Designing a minibinder against a LemA family protein

The target is a LemA family protein from Gemmatimonadota, possibly a single domain of it.

Target sequence: MALLAASLLSGCGYSRIQELGEQAAVARSEIEVQVQRRAELVPVLVETVQRRAAVSEDVIRAVADARARLVRAVRLGDLAAIERDSGELSSVLEQLLSIAGGDMDLRTDPGFQLLRSQLEATEKEIREAGRSYNEAVRLYNDYISNFPQIVTAKVVGAERLQAFEPFQEPASPPVTDQ

Starting binder sequence: DDRRLDLLLFLLVYQRGMPDEARRRLRRIFRKYGAREIDRAEDEIRDIFGDYFDDDDAYDEFLRNVKIIGRMFA

Predicted complex (target, then binder):
């Protein structure tokens, strides 16, 4: 009885853990796509701003560096880094856009206004992808935390997944294990 | 350069809920006329995209954004 019950629980629990994990992985890939699109807009924005306004080389370099780190995080598939580097990119982009907004000719430039609008749209898409991912994560984490499948989860080494909270200010370093 | 144009055209179409075929048609128009001369494509743009819009103001905004993208890449 106990051996048969354990076998049935392991089989059903294992299959469901894999299915839910795959759903989270698909949703994670959608985050990566949307973040890459936002990162690709950045050089177009920088070129548009530099053509019309004087912006310090420090600000331009900060934006380029933040973009490069985010692109690398996406290439590596490192979701924690994507979360952190997306926040840093958004912070330096706000700085750039604030400086640009102080220049009347640039502020009213149709190309600049279009790029601002498209950046806002990419932010919305990333948040929507993040919500889909967090929903999948919730389902996965709830499943592996409940009896009896928690036993199967520990045997196969399934661990809780971390939520994705885009555009969060890096107020504290991420020192805790997820 | 072509990736940046593709990106902006994709975002313009996608944010309005248009299918990817609309993006491909818009890209063909850009290839046919060139970004510098995209203003000359206004009649063809209306023929292809006019039916996506019930509101003349929404169409005018779309057309304006197409022309803006053309100037950015001219």
């Amino acid at each position: 009885m106990a051996l048969l019950a354990a076998s049935l629980l392991s089989g059903c629990g294992y299959s469901r853990i894999q299915e839910l994990g795959e759903q989270a992985a698909v949703a994670r890939s959608e985050i990566e796509v949307q973040v890459q699109r936002r990162a690709e807009l950045v050089p177009v924005l920088v070129e548009t701003v530099q053509r019309r306004a004087a912006v310090s080389e420090d600000v331009i370099r900060a934006v380029a560096d933040a973009r490069a780190r985010l692109v690398r995080a996406v290439r590596l598939g490192d979701l924690a880094a994507i979360e952190r580097d997306s926040g840093e990119l958004s912070s330096v982009l706000e700085q750039l856009l604030s400086i640009a907004g102080g220049d009347m000719d640039l502020r009213t430039d149709p190309g600049f206004q279009l790029l601002r609008s498209q950046l806002e749209a990419t932010e919305k898409e990333i948040r929507e992808a993040g919500r889909s991912y967090n929903e999948a994560v919730r389902l996965y984490n709830d499943y592996i935390s409940n009896f009896p499948q928690i036993v199967t989860a520990k045997v196969v080494g399934a661990e809780r997944l971390q939520a994705f909270e885009p555009f969060q200010e890096p107020a504290s370093p991420p020192v805790t294990d997820q | 350069d072509d990736r940046r144009l593709d990106l902006l055209l994709f975002l313009l179409v996608y944010q309005r809920g248009m299918p990817d075929e609309a993006r491909r048609r818009l890209r063909r128009i850009f290839r046919k006329y060139g970004a510098r001369e995209i203003d000359r494509a206004e009649d063809e743009i209306r023929d292809i995209f006019g039916d996506y819009f019930d509101d003349d103001d929404a169409y005018d905004e779309f057309l304006r954004n197409v022309k803006i993208i053309g100037r950015m890449f001219a």

All structures and effects described here are computed, with each predicted complex judged at its interface, and none is measured.

The first step applies p.Arg3Asp/p.Leu11Val to the starting binder, our initial reference. In the binder's first helix, Arg3 grazes target Glu40, while Leu11 rests against target Leu41 and Gln118. Computed binding goes down. The binder docks differently, with Asp3 making no lasting contact and Val11 meeting target Cys12, Pro148 and Val151. An aspartate near Glu40 could be repelled, but the two changes cannot be separated.

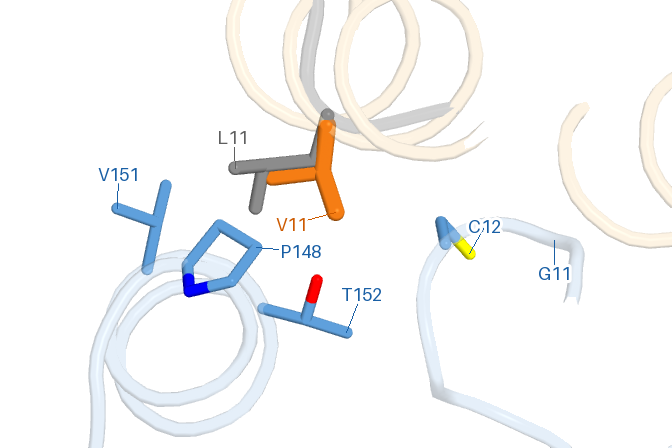
The p.Leu11Val site near target Cys12, Pro148 and Val151, with the old binder overlaid on the new pose (old side chain gray, new orange, target blue). These views use one predicted model apiece and draw its polar contacts as dashes; the text goes by what most predictions agree on, which may be fewer bonds.

The next step is p.Arg4Ile/p.Leu8Arg, also in the first helix. Arg4 lies against target Val44 and forms a salt bridge with Glu47. Leu8 contacts target Leu115 and has a backbone hydrogen bond to Gln118. Computed binding falls sharply, and no reliable docking is found. Removing a charge pair and pushing a charge toward a hydrophobic surface could both contribute.

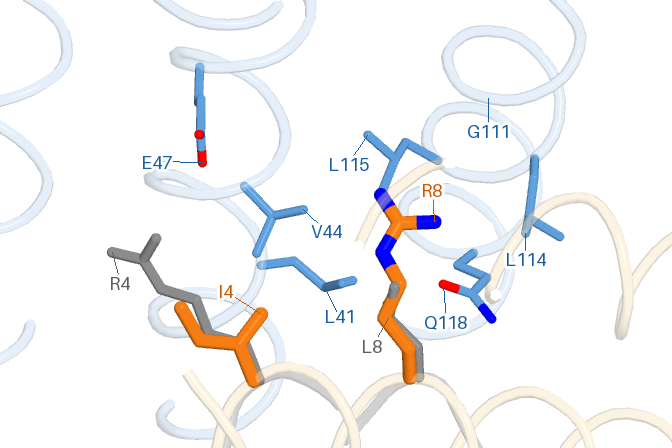
The changes p.Arg4Ile/p.Leu8Arg on the reference pose, near target Val44, Glu47, Leu115 and Gln118.

With p.Arg4Leu/p.Leu11Val, the binder exchanges the arginine that meets target Val44 and Glu47 and the leucine that meets Leu41 and Gln118. The result is a large drop in computed binding, with the binder's position uncertain. Leucine cannot form the salt bridge and valine has less reach, though neither is tested alone.

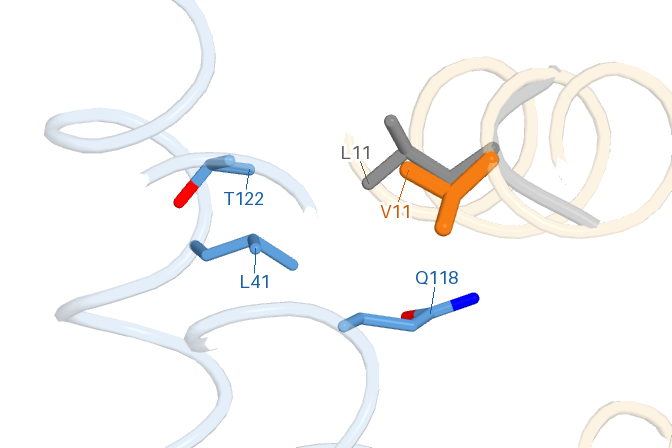
The p.Leu11Val change on the reference pose, beside target Leu41, Gln118 and Thr122.

In p.Leu8Pro/p.Leu12Asp, the residues replaced are Leu8, which contacts target Leu115 and Gln118, and Leu12, which only brushes Gln118. Computed binding goes far down, leaving no dependable complex. Proline lacks the amide hydrogen that a helix needs and may distort this one; aspartate also favors helices less than leucine does.

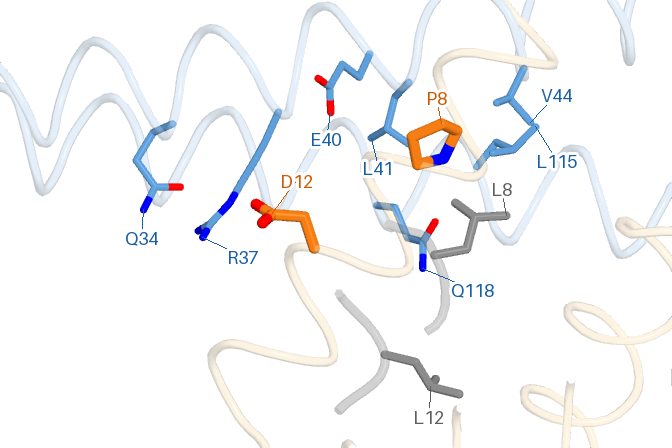
The changes p.Leu8Pro/p.Leu12Asp on the reference pose, with target Leu41, Leu115 and Gln118.

The single change p.Ile69Glu lies in the binder's fourth helix, where isoleucine sits against target Leu114. Computed binding drops steeply, and the binder cannot be placed with confidence. A carboxylate facing leucine would probably give up water without gaining a polar partner.

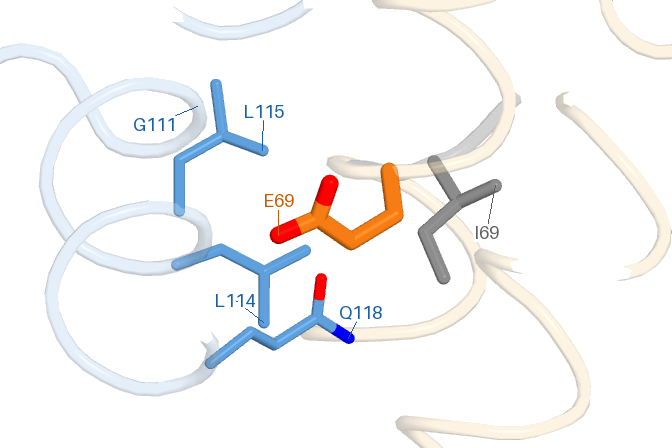
The p.Ile69Glu change on the reference pose, near target Leu114 and Leu115.

Back in the first helix, p.Leu7Phe replaces a leucine nestled against target Arg37, Glu40 and Leu41. Here computed binding goes down by a wide margin, and no convincing pose emerges. The rigid ring may need more room than these neighbors allow.

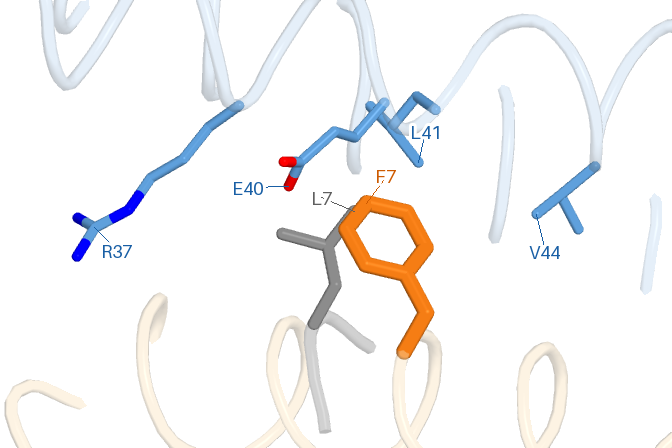
The p.Leu7Phe site with target Arg37, Glu40, Leu41 and Val44.

The step p.Arg4Phe/p.Ile69Val alters both helices, at Arg4, the partner of target Val44 and Glu47, and at Ile69, the partner of Leu114. A large fall in computed binding follows, without a trustworthy pose. Phenylalanine cannot pair with glutamate, and valine may cover Leu114 less well; either could matter.

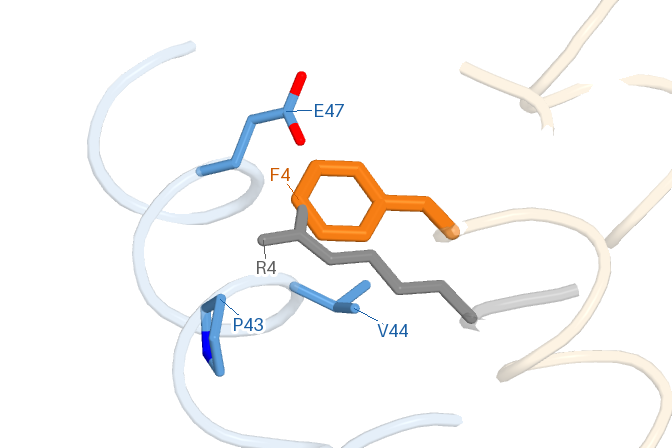
The p.Arg4Phe site with target Pro43, Val44 and Glu47.

Next comes p.Tyr14Pro/p.Met72Arg. Tyr14, in the first helix, leans on target Glu125, and Met72, in the fourth, on Gly111 and Leu115. Computed binding is much lower, and the docking is unresolved. Proline may disrupt the helix, while arginine brings charge to a largely nonpolar patch.

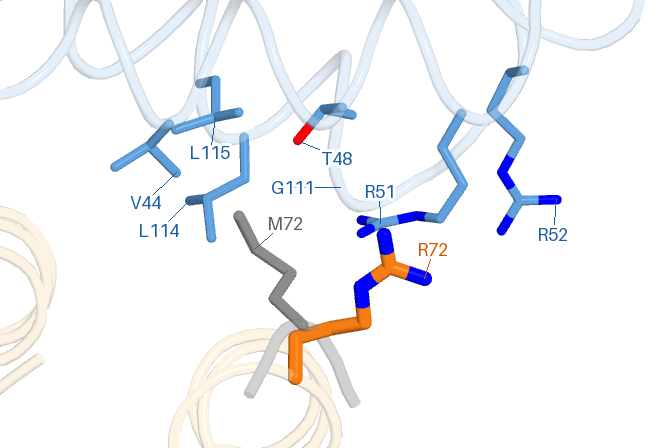
The p.Met72Arg change on the reference pose, near target Val44, Arg51, Gly111 and Leu115.

The pair p.Phe10Tyr/p.Tyr14Arg changes the rings that lie against target Arg37 and Glu125, respectively. Computed binding goes up, and this design becomes the reference. Tyr10 keeps its packing on Arg37 and adds a hydrogen bond to it, while Arg14 both packs against Glu125 and forms a salt bridge with it. Each seems to add polar complementarity without sacrificing contact, so the credit cannot be divided.

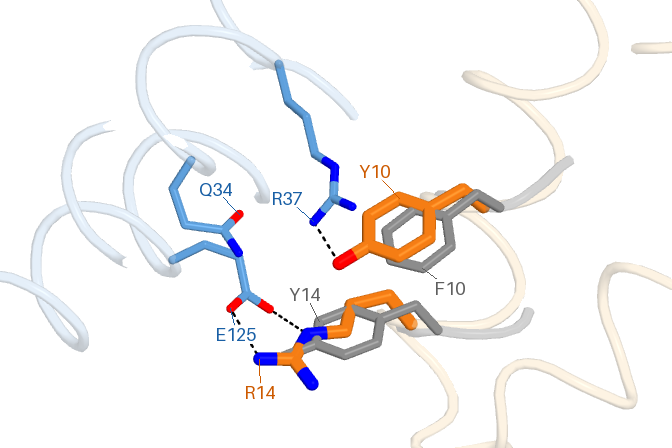
The changes p.Phe10Tyr/p.Tyr14Arg with target Gln34, Arg37 and Glu125.

On this reference, p.Gln15Asn/p.Asn65Trp replaces Gln15, which began against target Ala121, and Asn65, which began against Leu114. Computed binding goes down heavily, with no credible placement of the binder. Asparagine may be too short at position 15, or tryptophan too bulky at position 65.

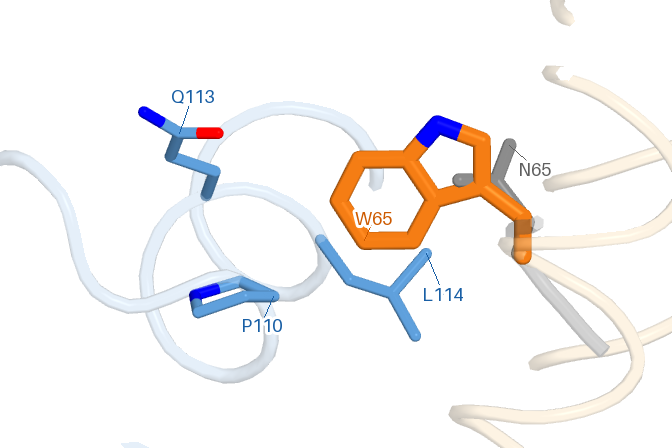
The p.Asn65Trp site with target Pro110, Gln113 and Leu114.

The step p.Arg3Met/p.Arg4Ala exchanges neighboring arginines. In the current reference, Arg3 forms a salt bridge with target Glu40, and Arg4 pairs with Glu47 while touching Val44. Computed binding declines. Met3 and Ala4 only skim Glu40 and Val44, and the backbone hydrogen bond from binder Leu8 to target Gln118 disappears. Losing positive charge opposite these glutamates is a likely cause.

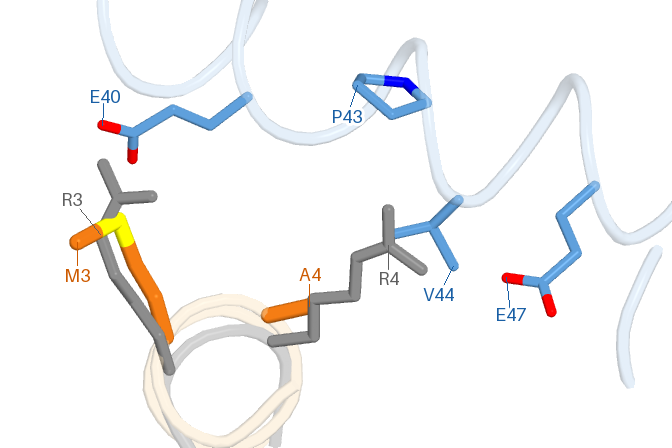
The changes p.Arg3Met/p.Arg4Ala with target Glu40, Pro43, Val44 and Glu47.

In p.Leu11Val/p.Arg71Glu, the leucine being replaced contacts target Leu41, Gln118 and Thr122, whereas Arg71, in the fourth helix, has no persistent partner on the target. Computed binding rises, and both changes enter the reference. Val11 retains only Gln118, and Glu71 stays clear of the target, so the contacts do not explain the gain. Valine at position 11 also appears in earlier unfavorable steps, a reminder that a combined result is no verdict on one change.

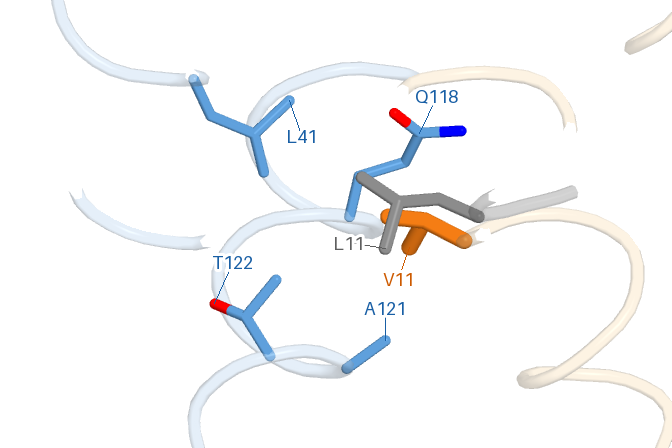
The p.Leu11Val site with target Leu41, Gln118, Ala121 and Thr122.

The change p.Leu7Ala shortens the side chain that meets target Arg37, Glu40 and Leu41. Up goes computed binding, and Ala7 is carried forward. It makes only glancing contact with those residues. Binder Arg4 gains packing on target Pro43 but loses its bridge to Glu47, and Tyr10 loses its hydrogen bond to Arg37. Taken with the phenylalanine result, this suggests a tight spot where a small, helix-favoring residue lets the binder settle better.

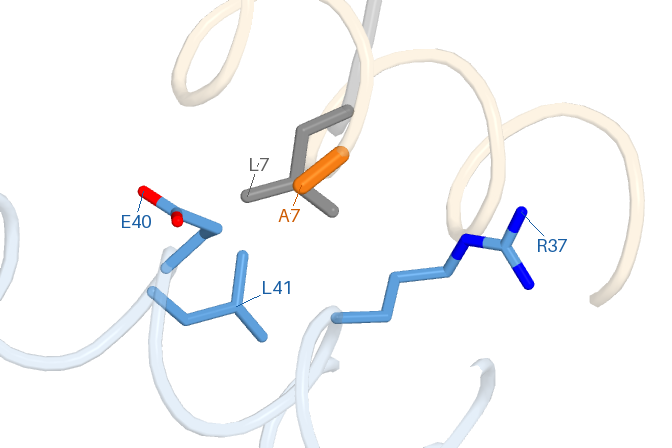
The p.Leu7Ala site with target Arg37, Glu40 and Leu41.

The step p.Arg14Lys/p.Met72Leu makes conservative exchanges at Arg14, salt-bridged to target Glu125, and Met72, now against Val44, Gly111 and Leu115. Computed binding goes up, giving a new reference. Lys14 still lies against Glu125 but without the bridge, and Leu72 keeps methionine's partners. No added contact accounts for the rise, although the less flexible leucine might fit at a lower cost in lost motion.

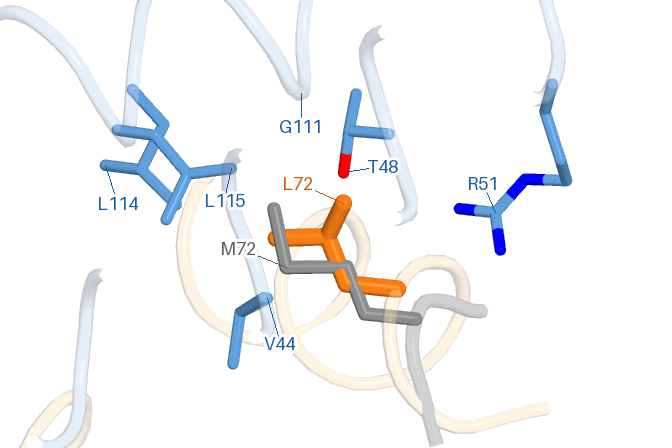
The p.Met72Leu site with target Val44, Gly111 and Leu115.

With p.Leu8Phe, a ring replaces the leucine that now contacts target Leu41, Leu115 and Gln118 and holds the backbone hydrogen bond to Gln118. Computed binding goes down. Phe8 keeps all these interactions and also reaches target Val44, while binder Ala7 closes onto Arg37. The added contact brings no benefit, perhaps because the ring crowds a space that leucine already fills.

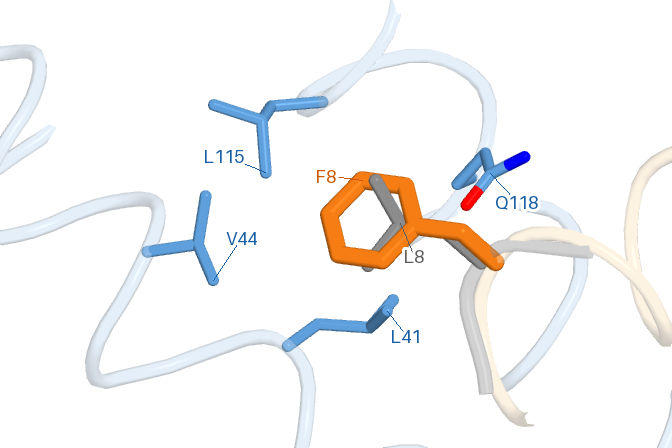
The p.Leu8Phe site with target Leu41, Val44, Leu115 and Gln118.

The change p.Leu8Tyr replaces the same leucine, between target Leu41, Leu115 and Gln118. Computed binding falls a long way, and no reliable pose remains. Tyrosine probably compounds the bulk of a ring with a hydroxyl that is hard to accommodate among nonpolar side chains.

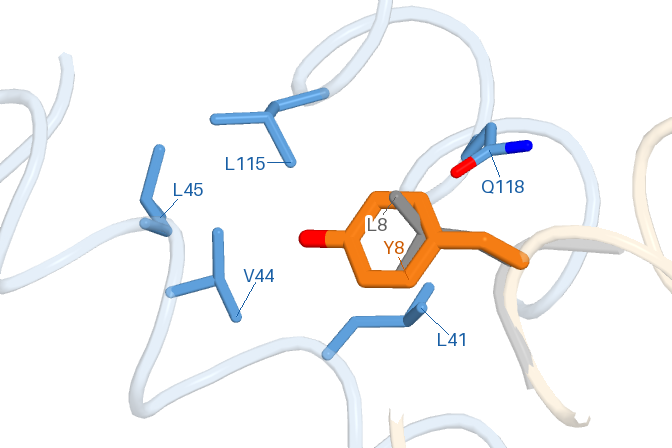
The p.Leu8Tyr site with target Leu41, Val44, Leu45, Leu115 and Gln118.

The best design overall is therefore the reference reached with p.Arg14Lys/p.Met72Leu. It differs from the start by p.Leu7Ala/p.Phe10Tyr/p.Leu11Val/p.Tyr14Lys/p.Arg71Glu/p.Met72Leu. Its computed binding is far higher, and its interface is predicted with confidence.

Final binder sequence: DDRRLDALLYVLVKQRGMPDEARRRLRRIFRKYGAREIDRAEDEIRDIFGDYFDDDDAYDEFLRNVKIIGELFA

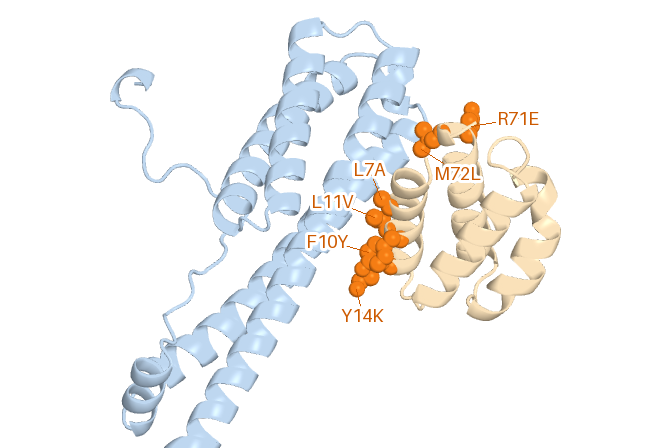
The whole final complex, with the target pale blue, the binder pale orange and side chains that differ from the start as orange spheres.

The predictions favor a binder that covers the target's helical, nonpolar patch of Leu41, Val44, Leu114 and Leu115 with well-fitted hydrophobic side chains. At binder position 8, leucine outperforms both aromatic replacements. In the fourth helix, Ile68 and Ile69 join Asn65 against target Leu114, Leu72 spans Val44, Gly111 and Leu115, and Phe73 meets Val44. Position 7 prefers a small residue, and valine is accommodated at position 11.

Around this patch, the predictions favor polar and positively charged partners. Binder Arg3 pairs with target Glu40, and Lys14 lies against Glu125. Arg4 packs on target Pro43 and Val44, and every step that replaces it lowers computed binding, though always alongside another change. In the final model, binder Tyr10 rests on target Arg37 and hydrogen-bonds to Gln34, while Gln15 touches Ala121 and hydrogen-bonds to Ser117.

The clearest things to avoid are aromatic rings at binder positions 7 and 8 and a negative charge at 69. Combined changes also argue, less directly, against proline in the first helix, arginine at 8 or 72, and the pairing of Asn15 with Trp65. On this surface, computed binding appears to reward a comfortable fit more than additional contact.